# Side-chain replacements in a minibinder against acylphosphatase

The target, an acylphosphatase from Chloroflexota: MNNNSLLPENKQIHLFIDGRVQEVGFRYFVYDFAQQNGLSGWVRNRSNGQVEVLAEGSTEALTNLLNLVKQGPSSSVVTEIKFEWSDAERRYSQFSMLVTE

The starting binder: SEEEEEEEIEEEIRRLKSLLRRLLNQDDDKASNEEIRRILERITEVMRRRAARRGRGGPPVLWLTLRLSAESEEEAEAEEEEQ

Co-folded model of the target and the binder:
Amino acid sequence: MNNNSLLPENKQIHLFIDGRVQEVGFRYFVYDFAQQNGLSGWVRNRSNGQVEVLAEGSTEALTNLLNLVKQGPSSSVVTEIKFEWSDAERRYSQFSMLVTE
Amino acid sequence: SEEEEEEEIEEEIRRLKSLLRRLLNQDDDKASNEEIRRILERITEVMRRRAARRGRGGPPVLWLTLRLSAESEEEAEAEEEEQ
């Protein structure tokens, strides 16, 4: 079993993003960032029109993610972000794009 | 007392959330991002102090709503206060 004191500090951000955020490349925008910055977790569309992201990583990488989603891809309009900030669950080994819902 | 210490922790969390919301609503630049990171680290520290005082099982979750229009800020704060 791994010694947790040797792991980088991992946090979790759970984002619910509103606006014109579906069918504008938002999930790929987030997925690409997560791959380049070593984040784990997932992104998906919600049937209510939101984009939902759960990401785990360092506080620095998650801060950059938060600022990235405030902007969104060029075709998007982000009007609201709700998020939870917590300790990582450490259940994810990669970052995945999930089906809607 | 333990009630006073818990109230001080909750007050600090509220103060940190208010500051974080203000920074996140500003233009994104390098200095602002560094301060956002430091506040999130401070929130983590304070939430861990809260969890340590309550033992295991307390949910160390911060919930924050960021509205990107000026008229929505008061509603976002009120919504969070009810949770």
């Amino acid at each position: 079993m791994n010694n947790n004191s040797l792991l980088p500090e991992n946090k979790q951000i759970h984002l619910f993003i509103d606006g014109r955020v579906q069918e504008v490349g938002f999930r790929y925008f987030v997925y690409d960032f997560a791959q380049q910055n070593g984040l784990s977790g997932w992104v998906r569309n919600r049937s209510n029109g939101q984009v939902e992201v759960l990401a785990e990583g360092s506080t620095e990488a998650l801060t950059n993610l938060l600022n990235l989603v405030k902007q969104g891809p060029s075709s998007s309009v982000v009007t609201e972000i709700k998020f939870e900030w917590s300790d990582a669950e450490r259940r994810y080994s990669q970052f995945s794009m999930l089906v809607t819902e | 007392s333990e009630e006073e210490e818990e109230e001080e922790i909750e007050e600090e969390i509220r103060r940190l959330k208010s500051l974080l919301r203000r920074l996140l609503n500003q233009d994104d630049d390098k200095a602002s991002n560094e301060e956002i990171r430091r506040i999130l680290e401070r929130i983590t520290e304070v939430m861990r102090r809260r969890a340590a005082r309550r033992g295991r099982g307390g949910p160390p979750v911060l919930w924050l709503t960021l509205r990107l229009s000026a008229e929505s800020e008061e509603e976002a704060e009120a919504e969070e206060e009810e949770q």

All structures and binding effects described here were computed, not measured.

## Arg37Gln and Leu66Val

In the binder's second helix, Arg37 lay against the target's Thr59 and Glu60. In the binder's strand, Leu66 touched target Lys70 and paired backbones with target Ile81. With these replacements, predicted binding moved upward, and the variant became the running best.

Gln37 kept the same neighbors. Val66 kept the pairing but left Lys70, and binder Trp63 lost touch with target Lys82. These contacts did not explain the gain.

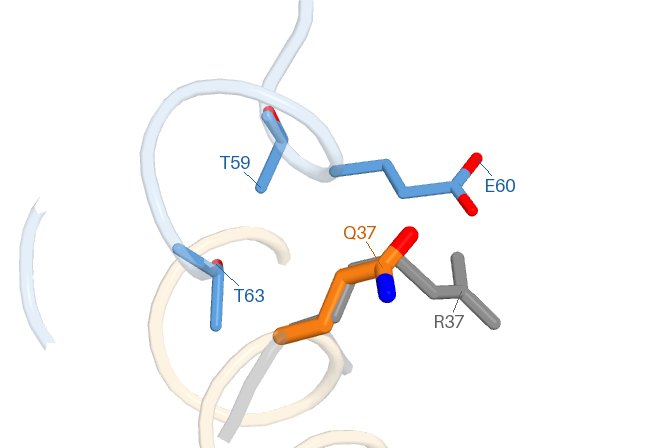
Arg37Gln beside target Thr59, Glu60 and Thr63, with the old side chain gray, the new one orange and target residues blue. In every panel, a dashed line is a polar contact in that particular model; the description keeps to bonds found in a majority of the models.

## Ile36Met and Leu40Ala

Along the binder's second helix, Ile36 rested on target Thr63 and Leu40 on target Trp85. The double replacement was predicted to be strongly affinity-reducing and was dropped.

No reliable bound arrangement emerged. Alanine may have left the indole of Trp85 uncovered, although the flexible methionine could also have been responsible.

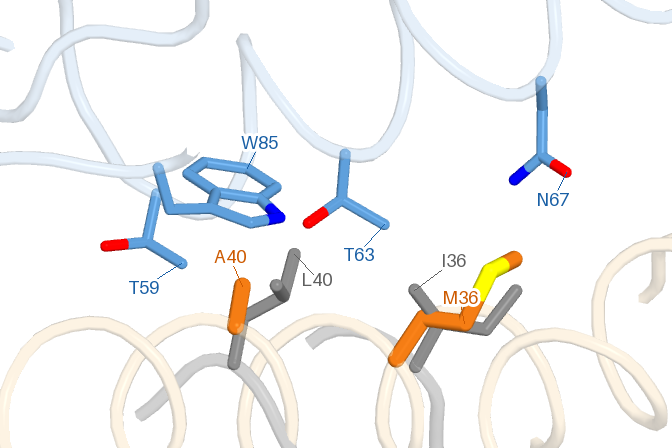
Leu40Ala and Ile36Met with target Thr59, Thr63, Asn67 and Trp85.

## Leu40Arg and Thr65Asn

Binder Leu40 met target Trp85, while Thr65, in the binder's strand, lay against target Glu80 and Lys82. Following these replacements, modelled binding was greatly reduced, and the running best stood.

The binder could not be placed with confidence. Burying an arginine's charge at a hydrophobic contact was a plausible cost, but its effect could not be separated from losing a strand-favoring threonine.

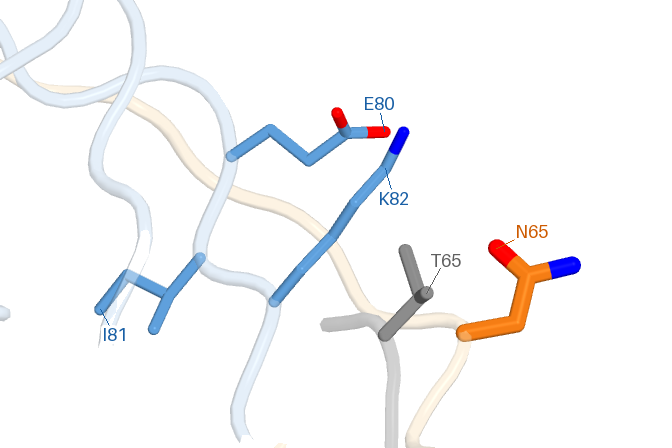
Thr65Asn with target Glu80, Ile81 and Lys82.

## Leu23Phe and Val66Pro

Leu23, in the binder's first helix, only grazed target Lys70, and binder Val66 paired with the backbone of target Ile81. In silico, the variant looked like a severe downgrade and was discarded.

The geometry of the complex was left uncertain. Proline lacks an amide hydrogen and distorts strands, making it the likelier culprit, though it was not tested alone.

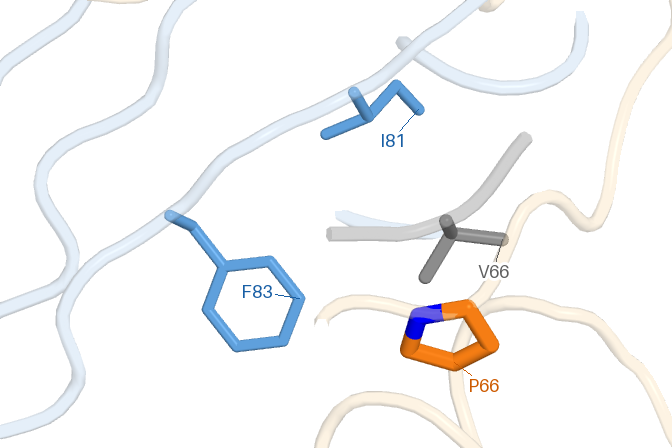
Val66Pro with target Ile81 and Phe83.

## Arg48Trp and Leu68Met

Arg48, in the binder's second helix, formed salt bridges with target Glu9 and Asp87, near the like charge of target Lys11. Leu68, in the binder's strand, touched the target's Lys70 and Val78 and paired with its Thr79. Predicted binding moved in neither direction, so neither replacement was kept.

Trp48 lay against Asp87 and hydrogen-bonded to it, Met68 added packing on Thr79, and binder Leu24 lost target Phe83. The new contacts may have offset the lost salt bridges.

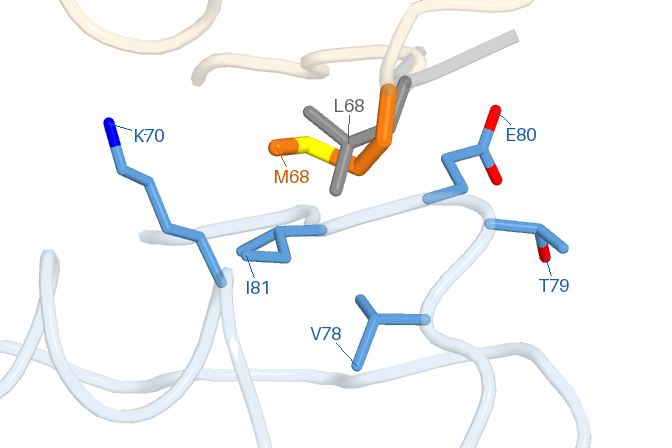
Leu68Met with target Lys70, Val78, Thr79, Glu80 and Ile81.

## Asp28Leu and Pro60Tyr

Both positions sat in binder loops. Asp28 touched target Asn67 and formed a salt bridge with target Lys70, while Pro60 brushed target Trp85 and Ser86. The variant was computed to be roughly affinity-neutral and was set aside.

Leu28 retained only Asn67, Tyr60 hydrogen-bonded to target Asp87, and binder Leu24 again lost target Phe83. Either the salt bridge was worth little or the tyrosine perhaps compensated.

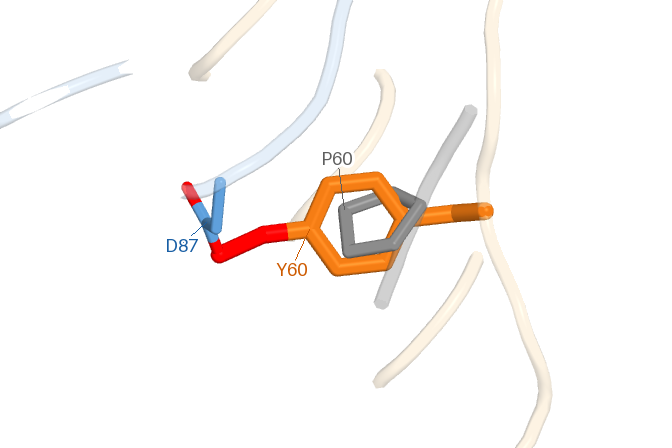
Pro60Tyr with target Asp87.

## Asp28Gln and Leu68Ala

Binder Asp28 and Leu68 both met target Lys70, with the leucine also reaching target Val78. Following their replacement, expected binding was essentially unaltered, and the running best remained.

Gln28 stayed on target Asn67 without the salt bridge, and binder Arg48 lost target Glu9. Ala68 gave up Lys70 and Val78 but lay against target Thr79, still paired with its backbone. That pairing may have sufficed to hold the strand's end.

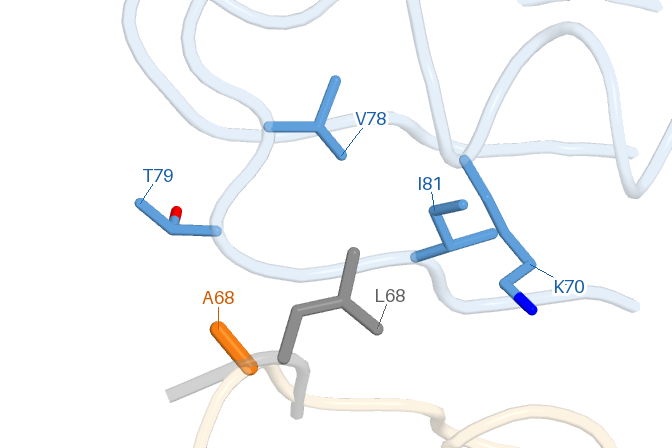
Leu68Ala with target Lys70, Val78, Thr79 and Ile81.

## Arg48Leu and Leu68Gln

Binder Arg48 bridged to target Glu9 and Asp87, and Leu68 offered a nonpolar surface to target Lys70 and Val78. In the calculations, this pair looked like a downgrade and was not retained.

Leu48 found no lasting partner. Gln68 kept its pairing with target Thr79 and hydrogen-bonded to the Lys70 backbone, but left Val78. Losing Asp87, which tryptophan had preserved, or placing an amide on a nonpolar patch could each account for the decline.

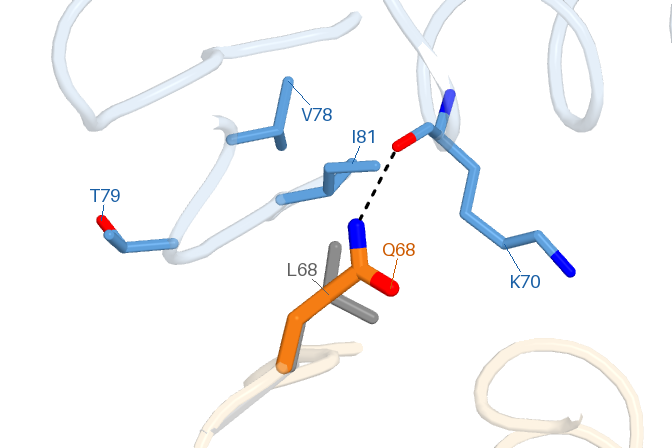
Leu68Gln with target Lys70, Val78, Thr79 and Ile81.

## Asp28Asn and Trp63His

Binder Asp28 engaged target Asn67 and Lys70, while Trp63, in the binder's strand, spread over target Phe16, Phe83 and Glu84. The predicted direction of binding was upward, and both replacements entered the running best.

Asn28 exchanged the Lys70 salt bridge for a hydrogen bond. His63 left the phenylalanines but hydrogen-bonded to Glu84, and binder Val61 gained target Ser86. A smaller, polar ring may have suited the glutamate better, although neither replacement was isolated.

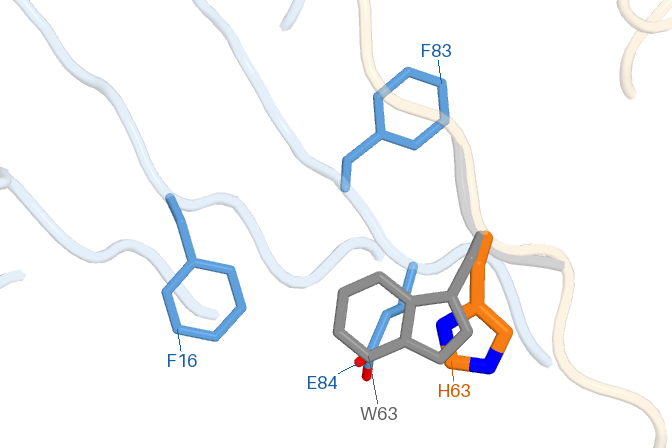
Trp63His with target Phe16, Phe83 and Glu84.

## Gln26Glu and Ala70Met

Of these binder loop residues, Gln26 hydrogen-bonded through its backbone to target Lys70, and Ala70 had no persistent partner. The change was modelled as about affinity-neutral and was not adopted.

Glu26 kept the bond, as might be expected of a backbone interaction, and Met70 remained unengaged. Binder Asn28 shifted its hydrogen bond from Lys70 to target Asn67.

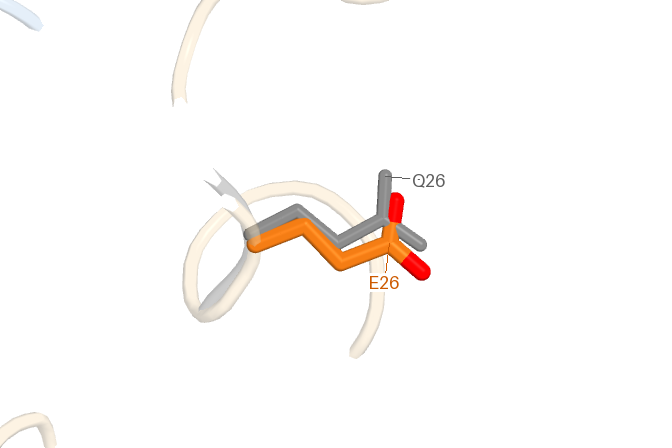
Gln26Glu, with no target residue near enough to be drawn.

## Leu24Ala and Leu68Ala

Leu24, in the binder's first helix, nestled against the target's Leu66 and Phe83. Binder Leu68 now touched target Lys70, Val78, Thr79 and Ile81. Following both truncations, predicted binding was sharply reduced, and the running best was retained.

No dependable model of the complex resulted. Because Leu68Ala had been tolerated in an earlier variant, the loss of a hydrophobic anchor at position 24 was the more probable cause.

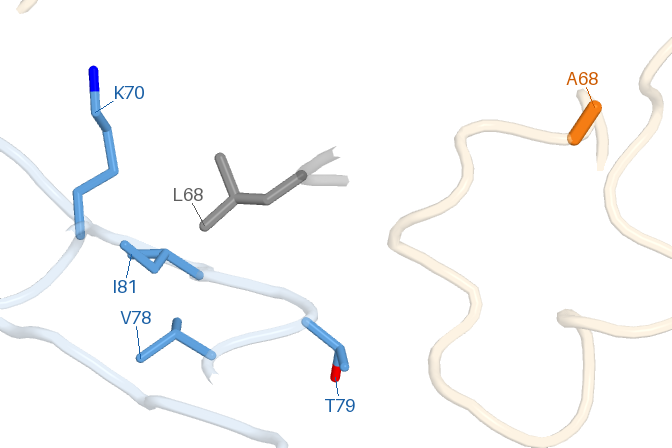
Leu68Ala near target Lys70, Val78, Thr79 and Ile81.

## Leu62Ile and Val66Phe

In the binder's strand, Leu62 paired with and lay against target Trp85, and Val66 paired with target Ile81. In silico, the variant appeared to be a downgrade and was rejected.

Both pairings survived, and Phe66 added contacts with target Lys70 and Ile81, so the contacts gave no clear explanation. The result was consistent with position 66 preferring a compact side chain, but isoleucine's different branching could also have mattered.

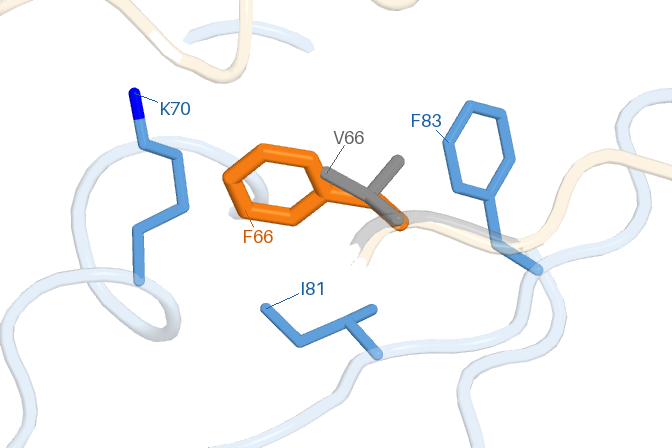
Val66Phe with target Lys70, Ile81 and Phe83.

## Gln37Asn and Thr44Asp

On the binder's second helix, Gln37 touched target Thr59, Glu60 and Thr63, and Thr44 hydrogen-bonded to target Lys11 and Trp85. Computed binding showed no clear movement, leaving the running best unchanged.

Asn37 traded its packing for a hydrogen bond to the Glu60 backbone. Asp44 kept the Trp85 bond and formed a salt bridge with Lys11, whose benefit may have been spent on stripping water from the charges.

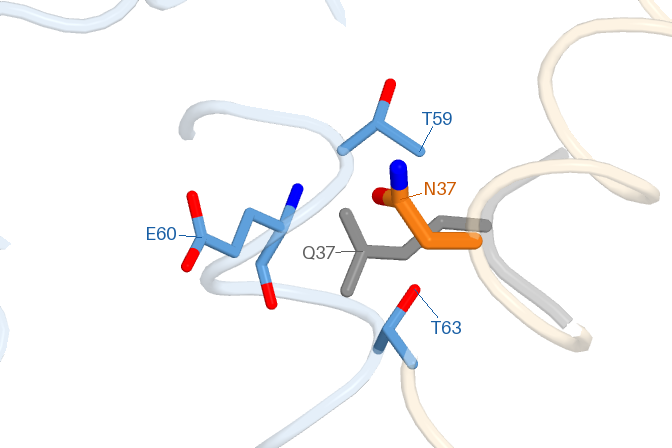
Gln37Asn with target Thr59, Glu60 and Thr63.

## Gln37Met and Leu40Phe

Binder Gln37 lay along the target helix at Thr59, Glu60 and Thr63, and binder Leu40 covered target Trp85. The pair was predicted to be nearly affinity-neutral and was not carried forward.

Met37 kept the same neighbors, while Phe40 reached beyond Trp85 to the target's Leu66 and Phe83. Set beside the alanine and arginine variants, this suggested that position 40 needed hydrophobic bulk and that leucine supplied enough.

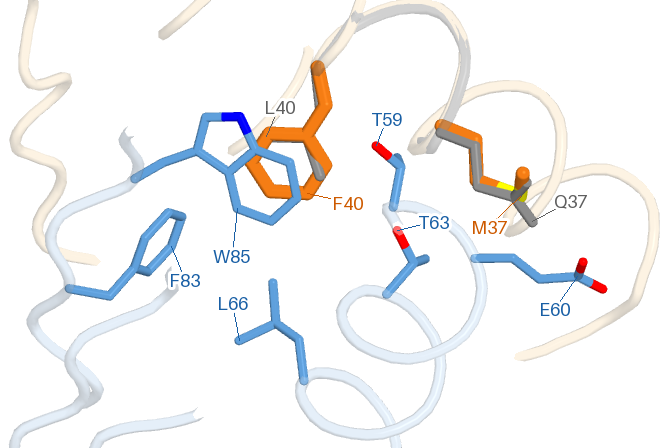
Leu40Phe and Gln37Met with target Thr59, Glu60, Thr63, Leu66, Phe83 and Trp85.

## Gln26Asp and Leu64Met

The backbone of binder Gln26 bonded to target Lys70. Leu64, midway along the binder's strand, paired with and rested on target Phe83. After the replacements, modelled binding was much the same, and the running best held.

Asp26 scarcely reached Lys70, and binder Asn28 also lost its bond to that lysine. Met64 reproduced leucine's contacts, which probably mattered more than these loop hydrogen bonds.

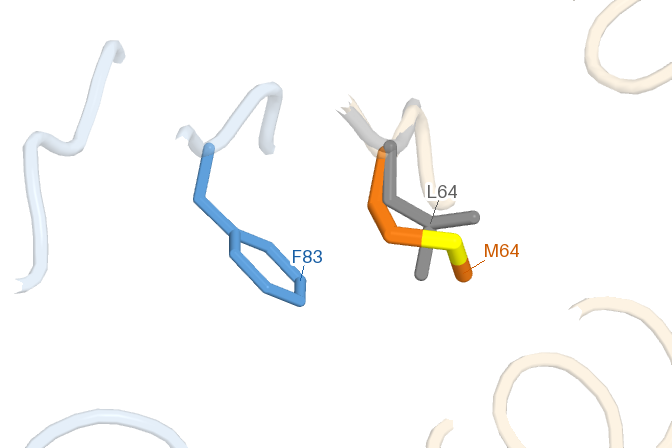
Leu64Met with target Phe83.

## Thr44Leu and Leu68Phe

Binder Thr44 hydrogen-bonded to target Lys11 and Trp85, while Leu68 sat among target Lys70, Val78, Thr79 and Ile81. In the calculations, the variant looked like an upgrade and became the running best.

Leu44 replaced the hydrogen bonds with packing against target Lys11, Trp85 and Ser86, and Phe68 added target Glu80 to leucine's contacts. Binder Glu41 gained a salt bridge to Lys11 and a hydrogen bond to target Thr59, and the backbone of binder Leu40 bonded to Trp85. Greater nonpolar burial at either site, or both, probably helped.

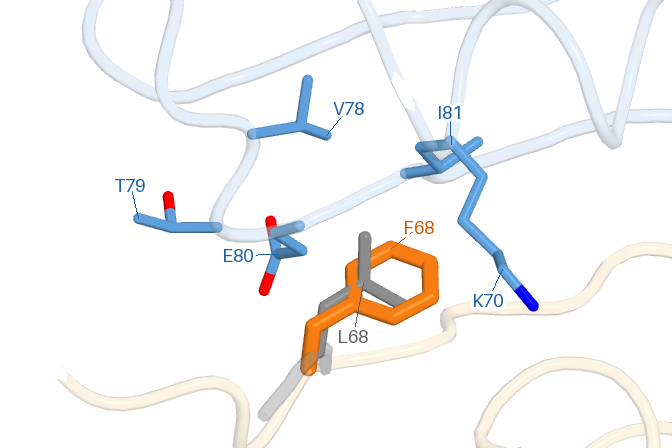
Leu68Phe with target Lys70, Val78, Thr79, Glu80 and Ile81.

## Glu41Thr and His63Arg

Glu41, in the binder's second helix, engaged target Lys11 and Thr59. Binder His63 still touched target Glu84, now without a hydrogen bond. Predicted binding stayed about level, and the variant was passed over.

Thr41 lost Lys11 and only skimmed Thr59, whereas Arg63 formed a salt bridge with Glu84. One ion pair may simply have substituted for another.

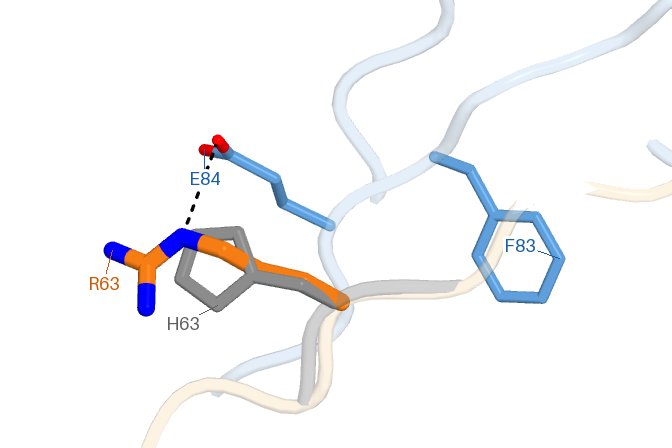
His63Arg with target Phe83 and Glu84.

## Val61Tyr and Thr65Trp

Val61, in the loop before the binder's strand, touched target Glu84 and Ser86, and binder Thr65 touched target Glu80. The variant was computed to be affinity-reducing and was dropped.

Tyr61 kept the same neighbors, and Trp65 hydrogen-bonded to Glu80 and reached target Lys82. These contacts did not account for the loss, though large rings may have fitted this polar face poorly.

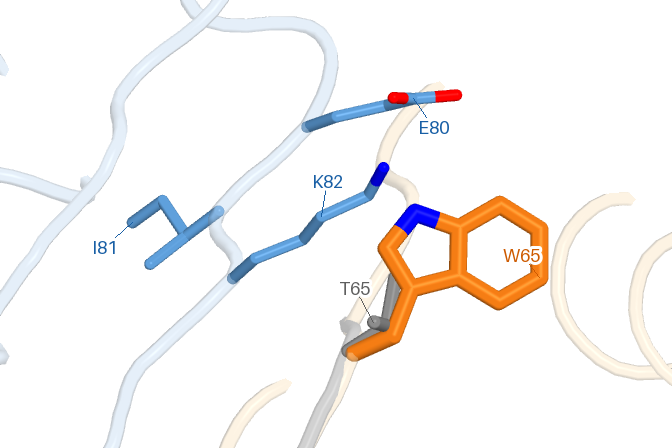
Thr65Trp with target Glu80, Ile81 and Lys82.

## Glu2Ala and Leu64Phe

Glu2, early in the binder's first helix, made no stable contact with the target, while binder Leu64 lay against target Phe83. Following these replacements, expected binding was little altered, and neither was kept.

Ala2 remained unengaged, Phe64 preserved both packing and backbone pairing with Phe83, and binder Val66 gained packing on target Ile81. Position 64 apparently accepted several sizeable hydrophobic side chains.

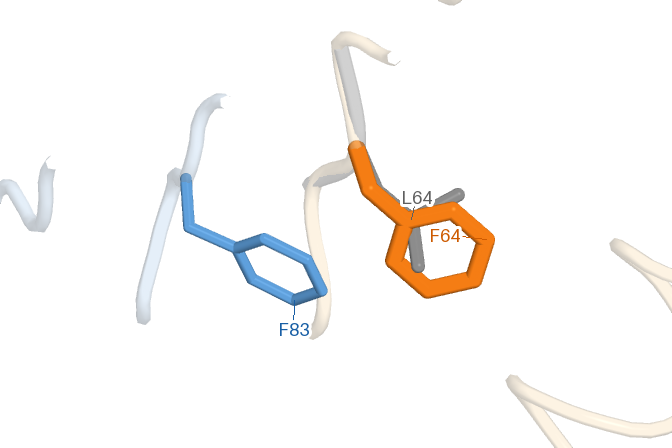
Leu64Phe with target Phe83.

## What this target wants from a binder

The best design overall carried Asp28Asn, Arg37Gln, Thr44Leu, Trp63His, Leu66Val and Leu68Phe. It was predicted to bind far better than the starting design, with a confidently modelled interface.

Its sequence: SEEEEEEEIEEEIRRLKSLLRRLLNQDNDKASNEEIQRILERILEVMRRRAARRGRGGPPVLHLTVRFSAESEEEAEAEEEEQ

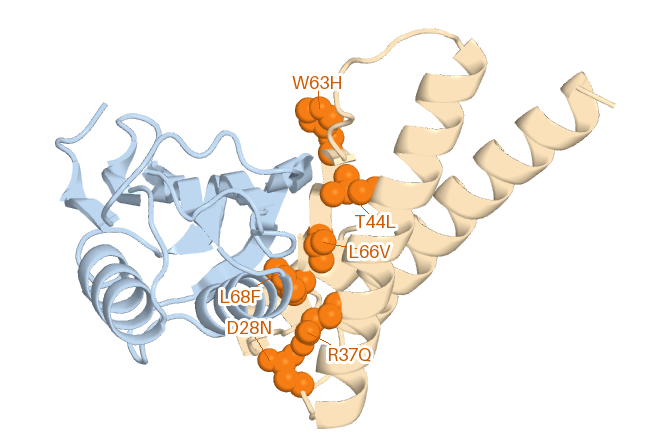
The whole final complex, with the target pale blue, the binder pale orange and side chains that differ from the start as orange spheres.

The predictions favored a binder strand that extended the target's sheet, with binder positions 62, 64, 66 and 68 paired to target Trp85, Phe83, Ile81 and Thr79, respectively. The preferred side chains were leucine at 62, a sizeable hydrophobic residue at 64, compact valine at 66 and phenylalanine at 68, where smaller nonpolar residues were also tolerated. Between them, histidine or arginine at 63 suited target Glu84, while binder Thr65 and Arg67 met target Glu80.

On the binder's helices, the predictions favored leucine at 24 against the target's Leu66 and Phe83, and leucine or phenylalanine at 40 and leucine at 44 around target Trp85. Binder positions 26, 28 and 37 were more permissive, and added salt bridges brought no dependable gain.

Because the replacements came in pairs, individual preferences remained inferences. With that limit, the predictions argued against alanine at binder position 24 or 40, arginine at 40, proline in the pairing strand, bulky aromatics at 61, 65 or 66, and giving up the contact between binder position 48 and target Asp87 while making position 68 polar.